Q: The target is a bacterial cysteine methyltransferase.

Target sequence: MKTEHHSTLHQRIFDLVEAIPAGKVATYGQIGAIVGGCSGRIVGFALASLRYTEDRQVPWQRVINRQGKISLTGPDAALQRALLEDEGVRFDTEGVIDLAEFGWKT

Starting minibinder: MPTAEELVRALAEFMKEKVEDREYLREALRAARERLADLDDDDAGFAIQKSEAGYLILDILHEYRDEIRERYGEDAEDVLFENFDEFVELLLQ

Modelled complex:
Amino acid sequence: MKTEHHSTLHQRIFDLVEAIPAGKVATYGQIGAIVGGCSGRIVGFALASLRYTEDRQVPWQRVINRQGKISLTGPDAALQRALLEDEGVRFDTEGVIDLAEFGWKT
Amino acid sequence: MPTAEELVRALAEFMKEKVEDREYLREALRAARERLADLDDDDAGFAIQKSEAGYLILDILHEYRDEIRERYGEDAEDVLFENFDEFVELLLQ
């Protein structure tokens, strides 16, 4: 029998991201710092690996950059924005989320 | 007992053996790095999440995860991700 195995580091990242409440956001660096032993780049890799997670729904949309912005453009950025807006997160006219209002306090 | 550096080096060689087109992987890694050149770590994290280089690496790691664990240990992927920047540098050599 097969189980989906992510690395222990990835599992710690996923557990933390799942703890972000709906309507709140955290930065890649914030997640990496709390988990320890990883950078925001590694958090990004962990979230990319979710394509192999059949029965785990990690709210990857709640992770954004330090400027309060979605970094990518195009359809992936539009999806992330739509998901966050459905959760009540607001973007200003420059596409910035107010981290004082929506940032996750741990 | 291998050091983390020795293990990451072995995993880089494993990746090179398994990828169908090593130069394509290097080109994708260079493109991702170039796109990310002036981004801070937070921006790079999200951009890597959706990059061609990220998909290539993760596809191989997923396809061969049982072999990797058997050959290099149950924690090999943890070591790799904890030392990911060195891993990428080795792939670009």

A: All structures and binding effects here are computed estimates that only experiments could confirm.

Q: Binder D41 and D42 form salt bridges with target R41 and R66, respectively. Does D41->K with D42->K improve binding, or is it a liability?

A: It's a predicted liability, so the starting design remains the parent sequence. No reliable binding pose emerges, possibly because the lysines repel the arginines that the aspartates attract.

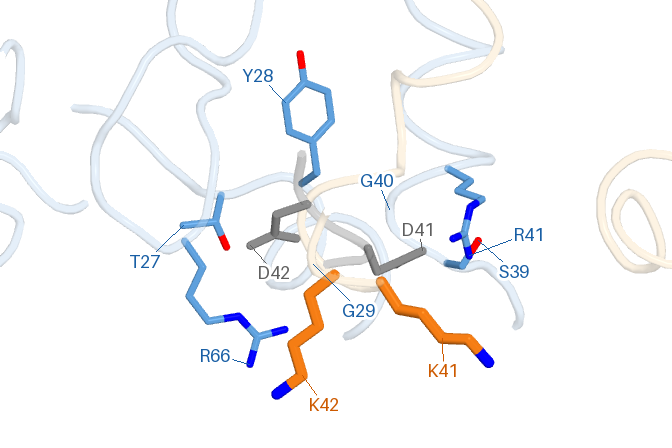
D41->K and D42->K laid onto the parent's pose near target R41 and R66, with old side chains gray, new ones orange and target residues blue. The close-ups each come from a single predicted structure, whose polar contacts are dashed; the text follows the consensus of the predictions, so the two can differ.

Q: Binder H62 rests against target Y52, and binder F84 against target F45. Do H62->K and F84->T leave affinity intact?

A: Yes, predicted affinity is about the same, and the parent stays. K62 still meets target Y52, while T84 only grazes target I42. Binder D59 and R69 lose polar contacts, so the contacts don't explain the tolerance.

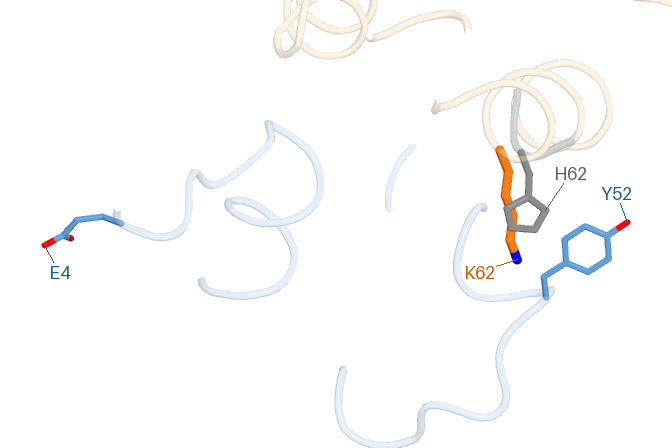
H62->K beside target E4 and Y52.

Q: Binder D42 pairs with target R66, and binder F46 lies against target Y28 and L72. Would I regret ordering D42->Y with F46->K?

A: Probably; modelled binding gets worse, with no dependable pose. Losing the acid or putting a charge on a hydrophobic patch could each be responsible.

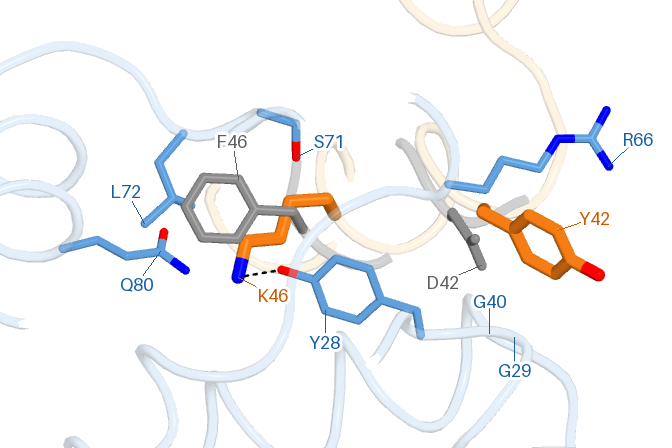
D42->Y and F46->K near target Y28, R66 and L72.

Q: Binder I48 has no consistent target contact, and binder D78 hydrogen-bonds to target S7. Do I48->F and D78->E help or hurt?

A: They're predicted to hurt, and the binder's placement becomes uncertain. The ring might crowd the binder's own fold, or the longer acid might miss target S7.

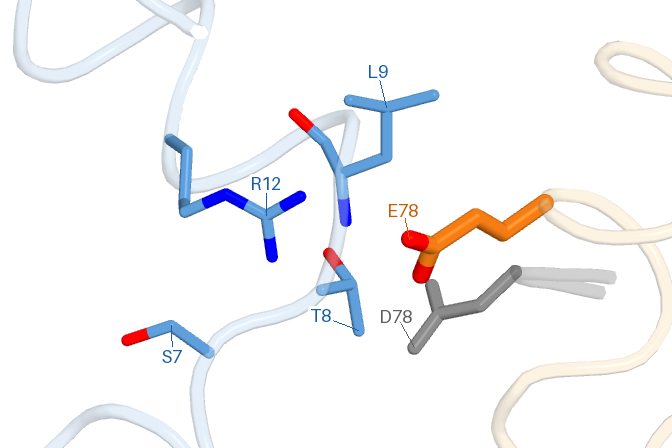
D78->E near target S7, T8, L9 and R12.

Q: Binder A47 brushes target L72, and binder Q49 sits against target G44 and A48. Do A47->P and Q49->M leave affinity intact?

A: Predicted affinity actually rises sharply, and this becomes the parent sequence. P47 nestles against target S71 and L72, and M49 against target F45 and A48. Binder F46 reaches target W60, while binder D42 and D43 hydrogen-bond to the backbone of target G40 and R66, with D43 giving up its bond to target N65. Better nonpolar packing probably seats the helix, though neither change can be credited alone.

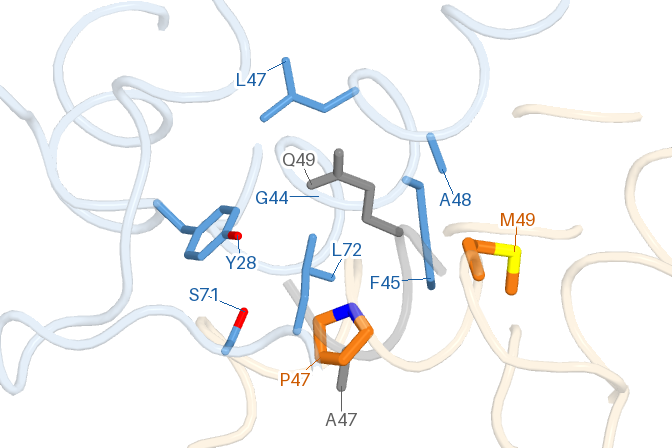
A47->P and Q49->M with target F45, A48, S71 and L72.

Q: Binder F81 contacts target F45, and binder E82 grazes target I42. Is F81->L with E82->R something I'd regret ordering?

A: Probably; computed binding is far worse. L81 lodges among target L9, H10, I42, F45 and A46. R82 bonds to the backbone of target G37 but approaches the positive target R12. Binder D41 and D42 lose their bonds to target R41 and G40, respectively, so repulsion or a shifted pose may be the cost.

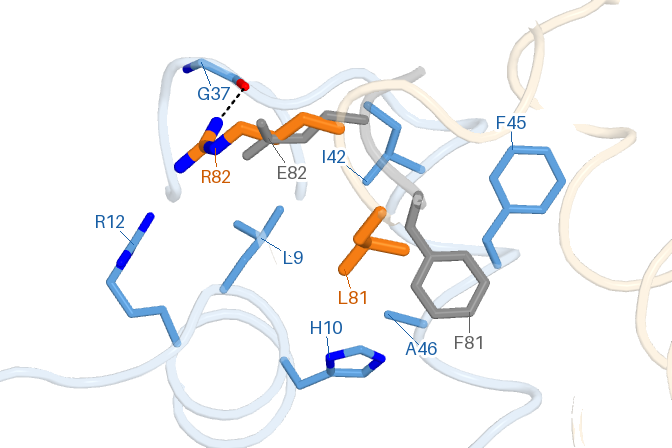
F81->L and E82->R near target L9, R12, G37 and F45, with the old binder laid onto the new pose.

Q: Binder Y55 leans on target R51. Does Y55->E improve binding, or is it a liability?

A: It improves predicted binding and is carried forward. E55 still lies along target R51 and adds a salt bridge to it. A flexible acid plausibly suits that arginine better than a bulky ring.

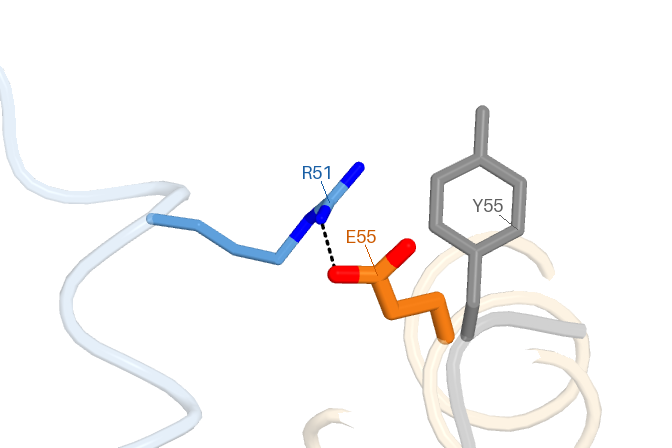
Y55->E beside target R51.

Q: Binder M49 fits against target F45 and A48. Does M49->V leave affinity intact?

A: No, modelled affinity drops steeply. V49 has the same partners, but binder P47 loses target L72. Short, branched valine probably fills the space less well, and it is a poorer helix former.

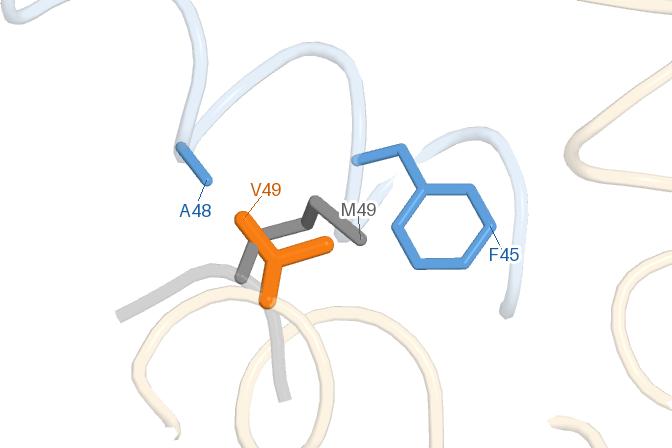
M49->V with target F45 and A48.

Q: Binder D41 has its salt bridge to target R41. Would I regret D41->P?

A: Not really; expected binding is essentially unchanged, and the parent keeps D41. Proline hardly reaches target R41, while binder D43 gains a backbone hydrogen bond to target S71. The salt bridge appears dispensable.

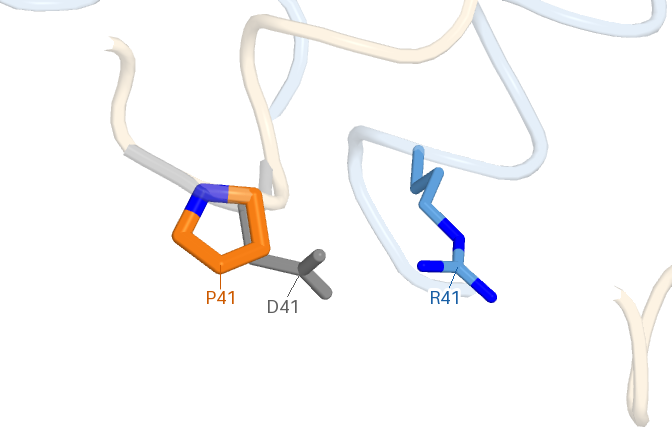
D41->P beside target R41.

Q: Binder L39, in a loop, only skims target S71. Is L39->A an improvement or a liability?

A: A large predicted liability. A39 makes no lasting contact, binder D42 loses target G40, and binder P47 loses target L72. Leucine may brace the neighboring helix from within the binder.

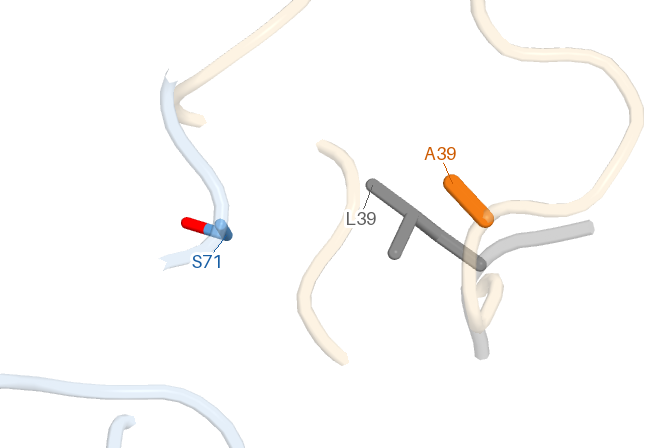
L39->A near target S71.

Q: Binder M49 meets target F45 and A48, while binder K50 lies on target L72 and forms a salt bridge with target D76. Does affinity survive M49->F with K50->L?

A: No, computed affinity falls sharply, and no trustworthy pose appears. The rigid ring may fit poorly and leucine cannot pair with target D76, but this candidate doesn't separate those effects.

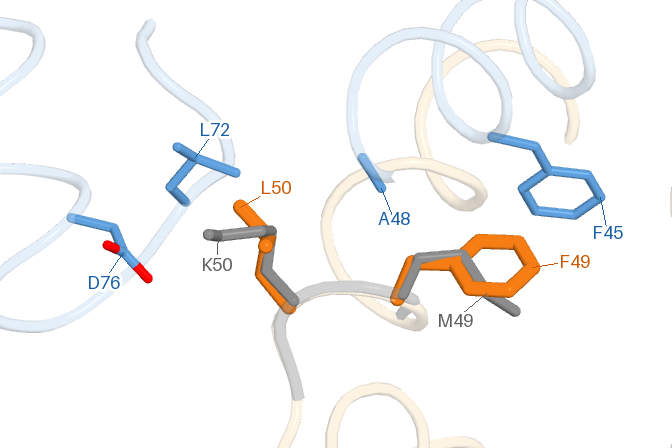
M49->F and K50->L near target F45, A48, L72 and D76.

Q: With that same lysine touching target L72 and D76, would I regret ordering K50->E alone?

A: Probably; predicted binding gets much worse. E50 keeps target L72 and pairs with target R51, but sits near the negative target D76, and binder E55 loses its hold on R51. The reversal seems to add repulsion while taking another residue's partner.

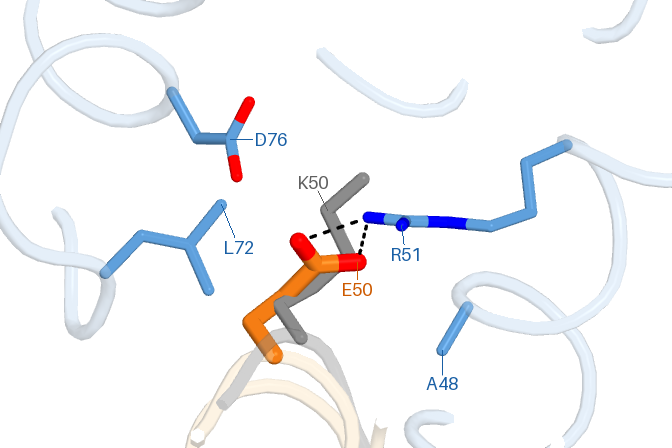
K50->E among target R51, L72 and D76.

Q: Binder L39 skims target S71, and binder K50 holds target L72 and D76. Do L39->F and K50->G help or hurt?

A: They hurt modelled binding badly. F39 finds no stable partner, G50 makes only a backbone hydrogen bond to target T73, and binder D42 loses target G40 and R41. Either the missing lysine or a disturbed loop could account for it.

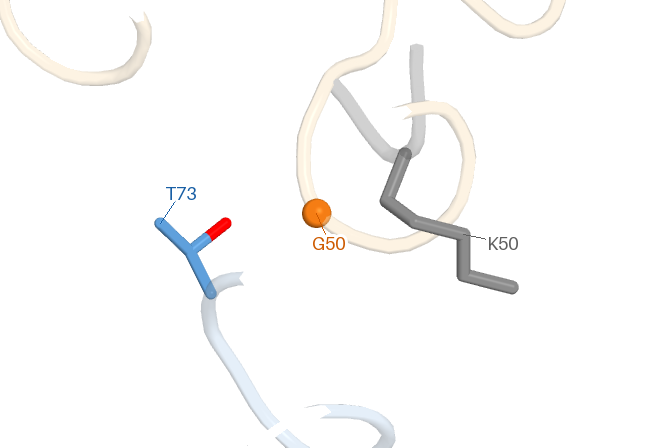
K50->G near target T73, with the old binder laid onto the new pose.

Q: Binder D42 touches target G40, hydrogen-bonds to its backbone, and shares a backbone-to-backbone bond with target R41. Does D42->T leave affinity intact?

A: No, predicted affinity drops a long way. T42 keeps those contacts except the hydrogen bond to G40. Aspartate's carboxylate probably suits the exposed backbone amide at the start of this target helix better than a hydroxyl does.

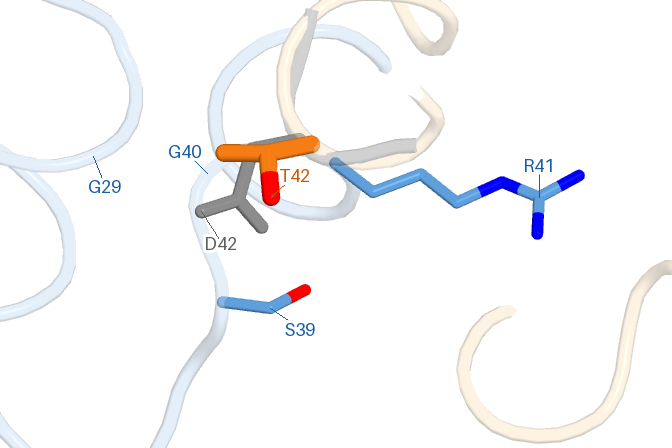
D42->T with target S39, G40 and R41.

Q: Binder E55 pairs with target R51, and binder L58 contacts target A48 and Y52. Would I regret E55->I with L58->Y?

A: Not really; computed binding is about level, and the parent stands. I55 only brushes target R51 and Y52, while Y58 covers target A48, S49 and Y52 and bonds to the backbone of target F45. Those gains may offset the lost salt bridge.

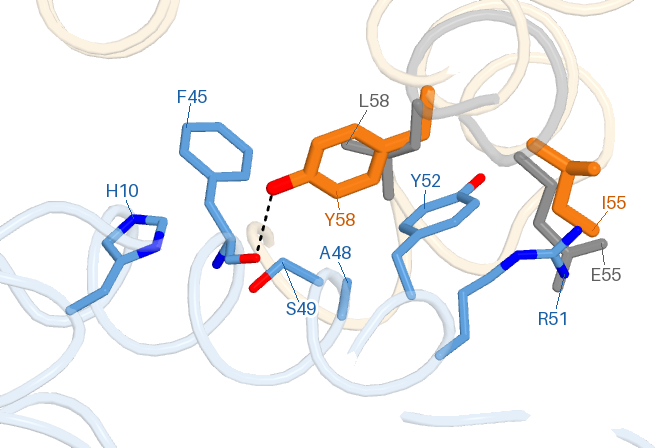
E55->I and L58->Y near target F45, A48, R51 and Y52.

Q: Binder F81 rests on target F45. Does F81->K improve binding, or is it a liability?

A: Neither; it's predicted to be neutral and isn't adopted. K81 also rests on target F45, presumably through its hydrocarbon stem, so a ring seems unnecessary.

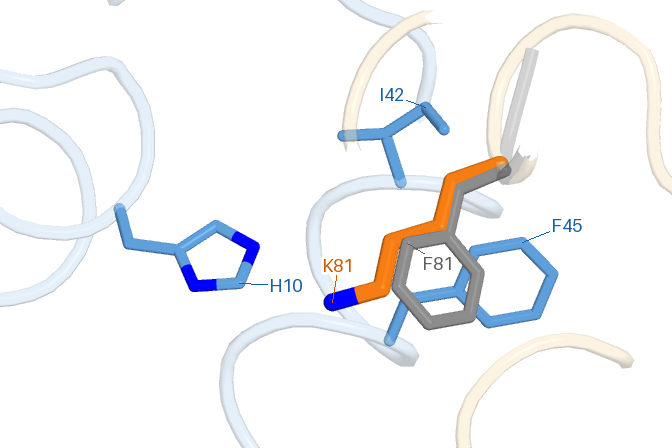
F81->K near target H10, I42 and F45.

Q: Binder E55 pairs with target R51, and binder R65 grazes target H5. Do E55->Q and R65->Q leave affinity intact?

A: Yes, modelled affinity holds, and the parent is retained. Q55 touches and hydrogen-bonds to target R51, while Q65 touches target H5 and bonds to its backbone. Neutral hydrogen bonds may stand in for the charge pair.

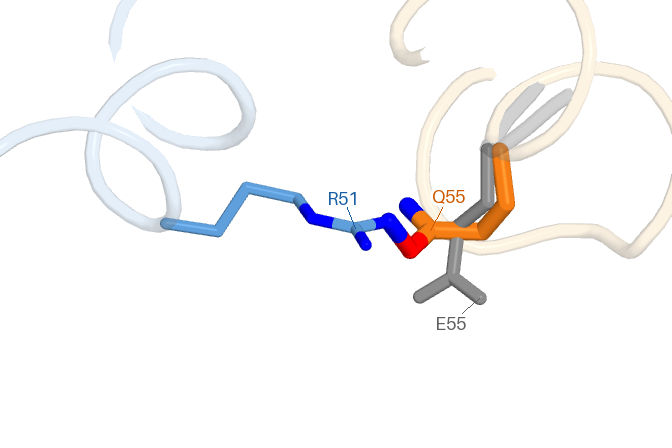
E55->Q beside target R51.

Q: Binder F46 is surrounded by target Y28, G44, L47, A48, W60 and L72. Is F46->Y something I'd regret ordering?

A: Probably; expected binding gets worse. Y46 has the same neighbors, so the contacts don't show why. Burying a hydroxyl in this largely nonpolar pocket may be costly.

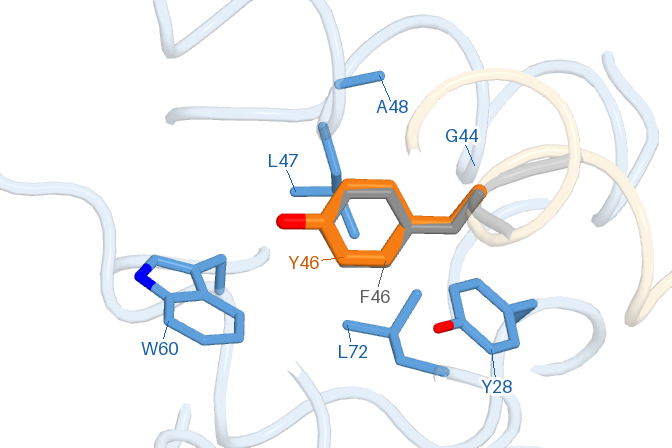
F46->Y among target Y28, L47, W60 and L72.

Q: Binder D41 pairs with target R41, and binder E82 grazes target I42. Does D41->T with E82->R improve binding, or is it a liability?

A: It improves predicted binding, and both changes are kept. T41 scarcely meets target R41, and R82 hydrogen-bonds to the backbone of target G37. Binder D43 gains a backbone bond to target S71, and binder F84 settles against target R41. Unlike in the F81->L candidate, R82 shows no close approach to target R12, which may matter, though neither change is isolated.

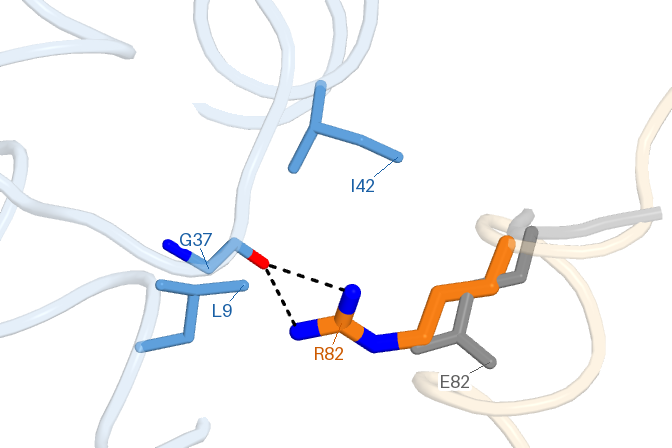
E82->R near target L9, G37 and I42.

Q: Which candidate is best overall?

A: The one carrying D41->T, A47->P, Q49->M, Y55->E and E82->R. It is predicted to bind far better than the start, with a confidently modelled interface.

Final sequence: MPTAEELVRALAEFMKEKVEDREYLREALRAARERLADLDTDDAGFPIMKSEAGELILDILHEYRDEIRERYGEDAEDVLFRNFDEFVELLLQ

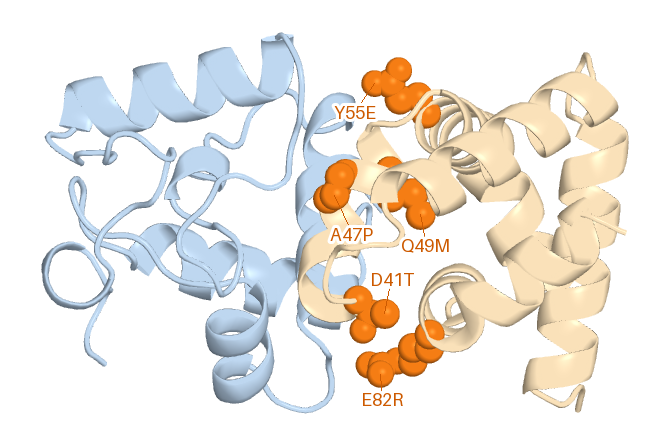
The whole final complex, with the target pale blue, the binder pale orange and side chains that differ from the start as orange spheres.

Q: What does this target want from a binder?

A: The predictions favor a closely fitted nonpolar center on the binder's third helix. That means phenylalanine at 46 in the pocket around target Y28 and W60, proline at 47 against target S71 and L72, and methionine at 49 against target F45 and A48. Polar anchors flank it, with binder D42 on the backbone of target G40 and binder K50 opposite target D76. Binder L39 is worth keeping despite its minimal contact.

Farther out, they prefer glutamate to tyrosine at binder 55, beside target R51, although the final design keeps only packing there and binder D59 supplies the salt bridge. Binder 41 and 81 tolerate some substitution, as do 58, 62 and 84 in paired changes, while arginine at 82 seems to depend on context.

They disfavor a hydroxyl on binder 46, valine at 49, threonine at 42, alanine at 39 and an acid at 50. Several of these keep nearly the same neighbors, so the fit and chemistry of a contact appear to matter more than its mere presence.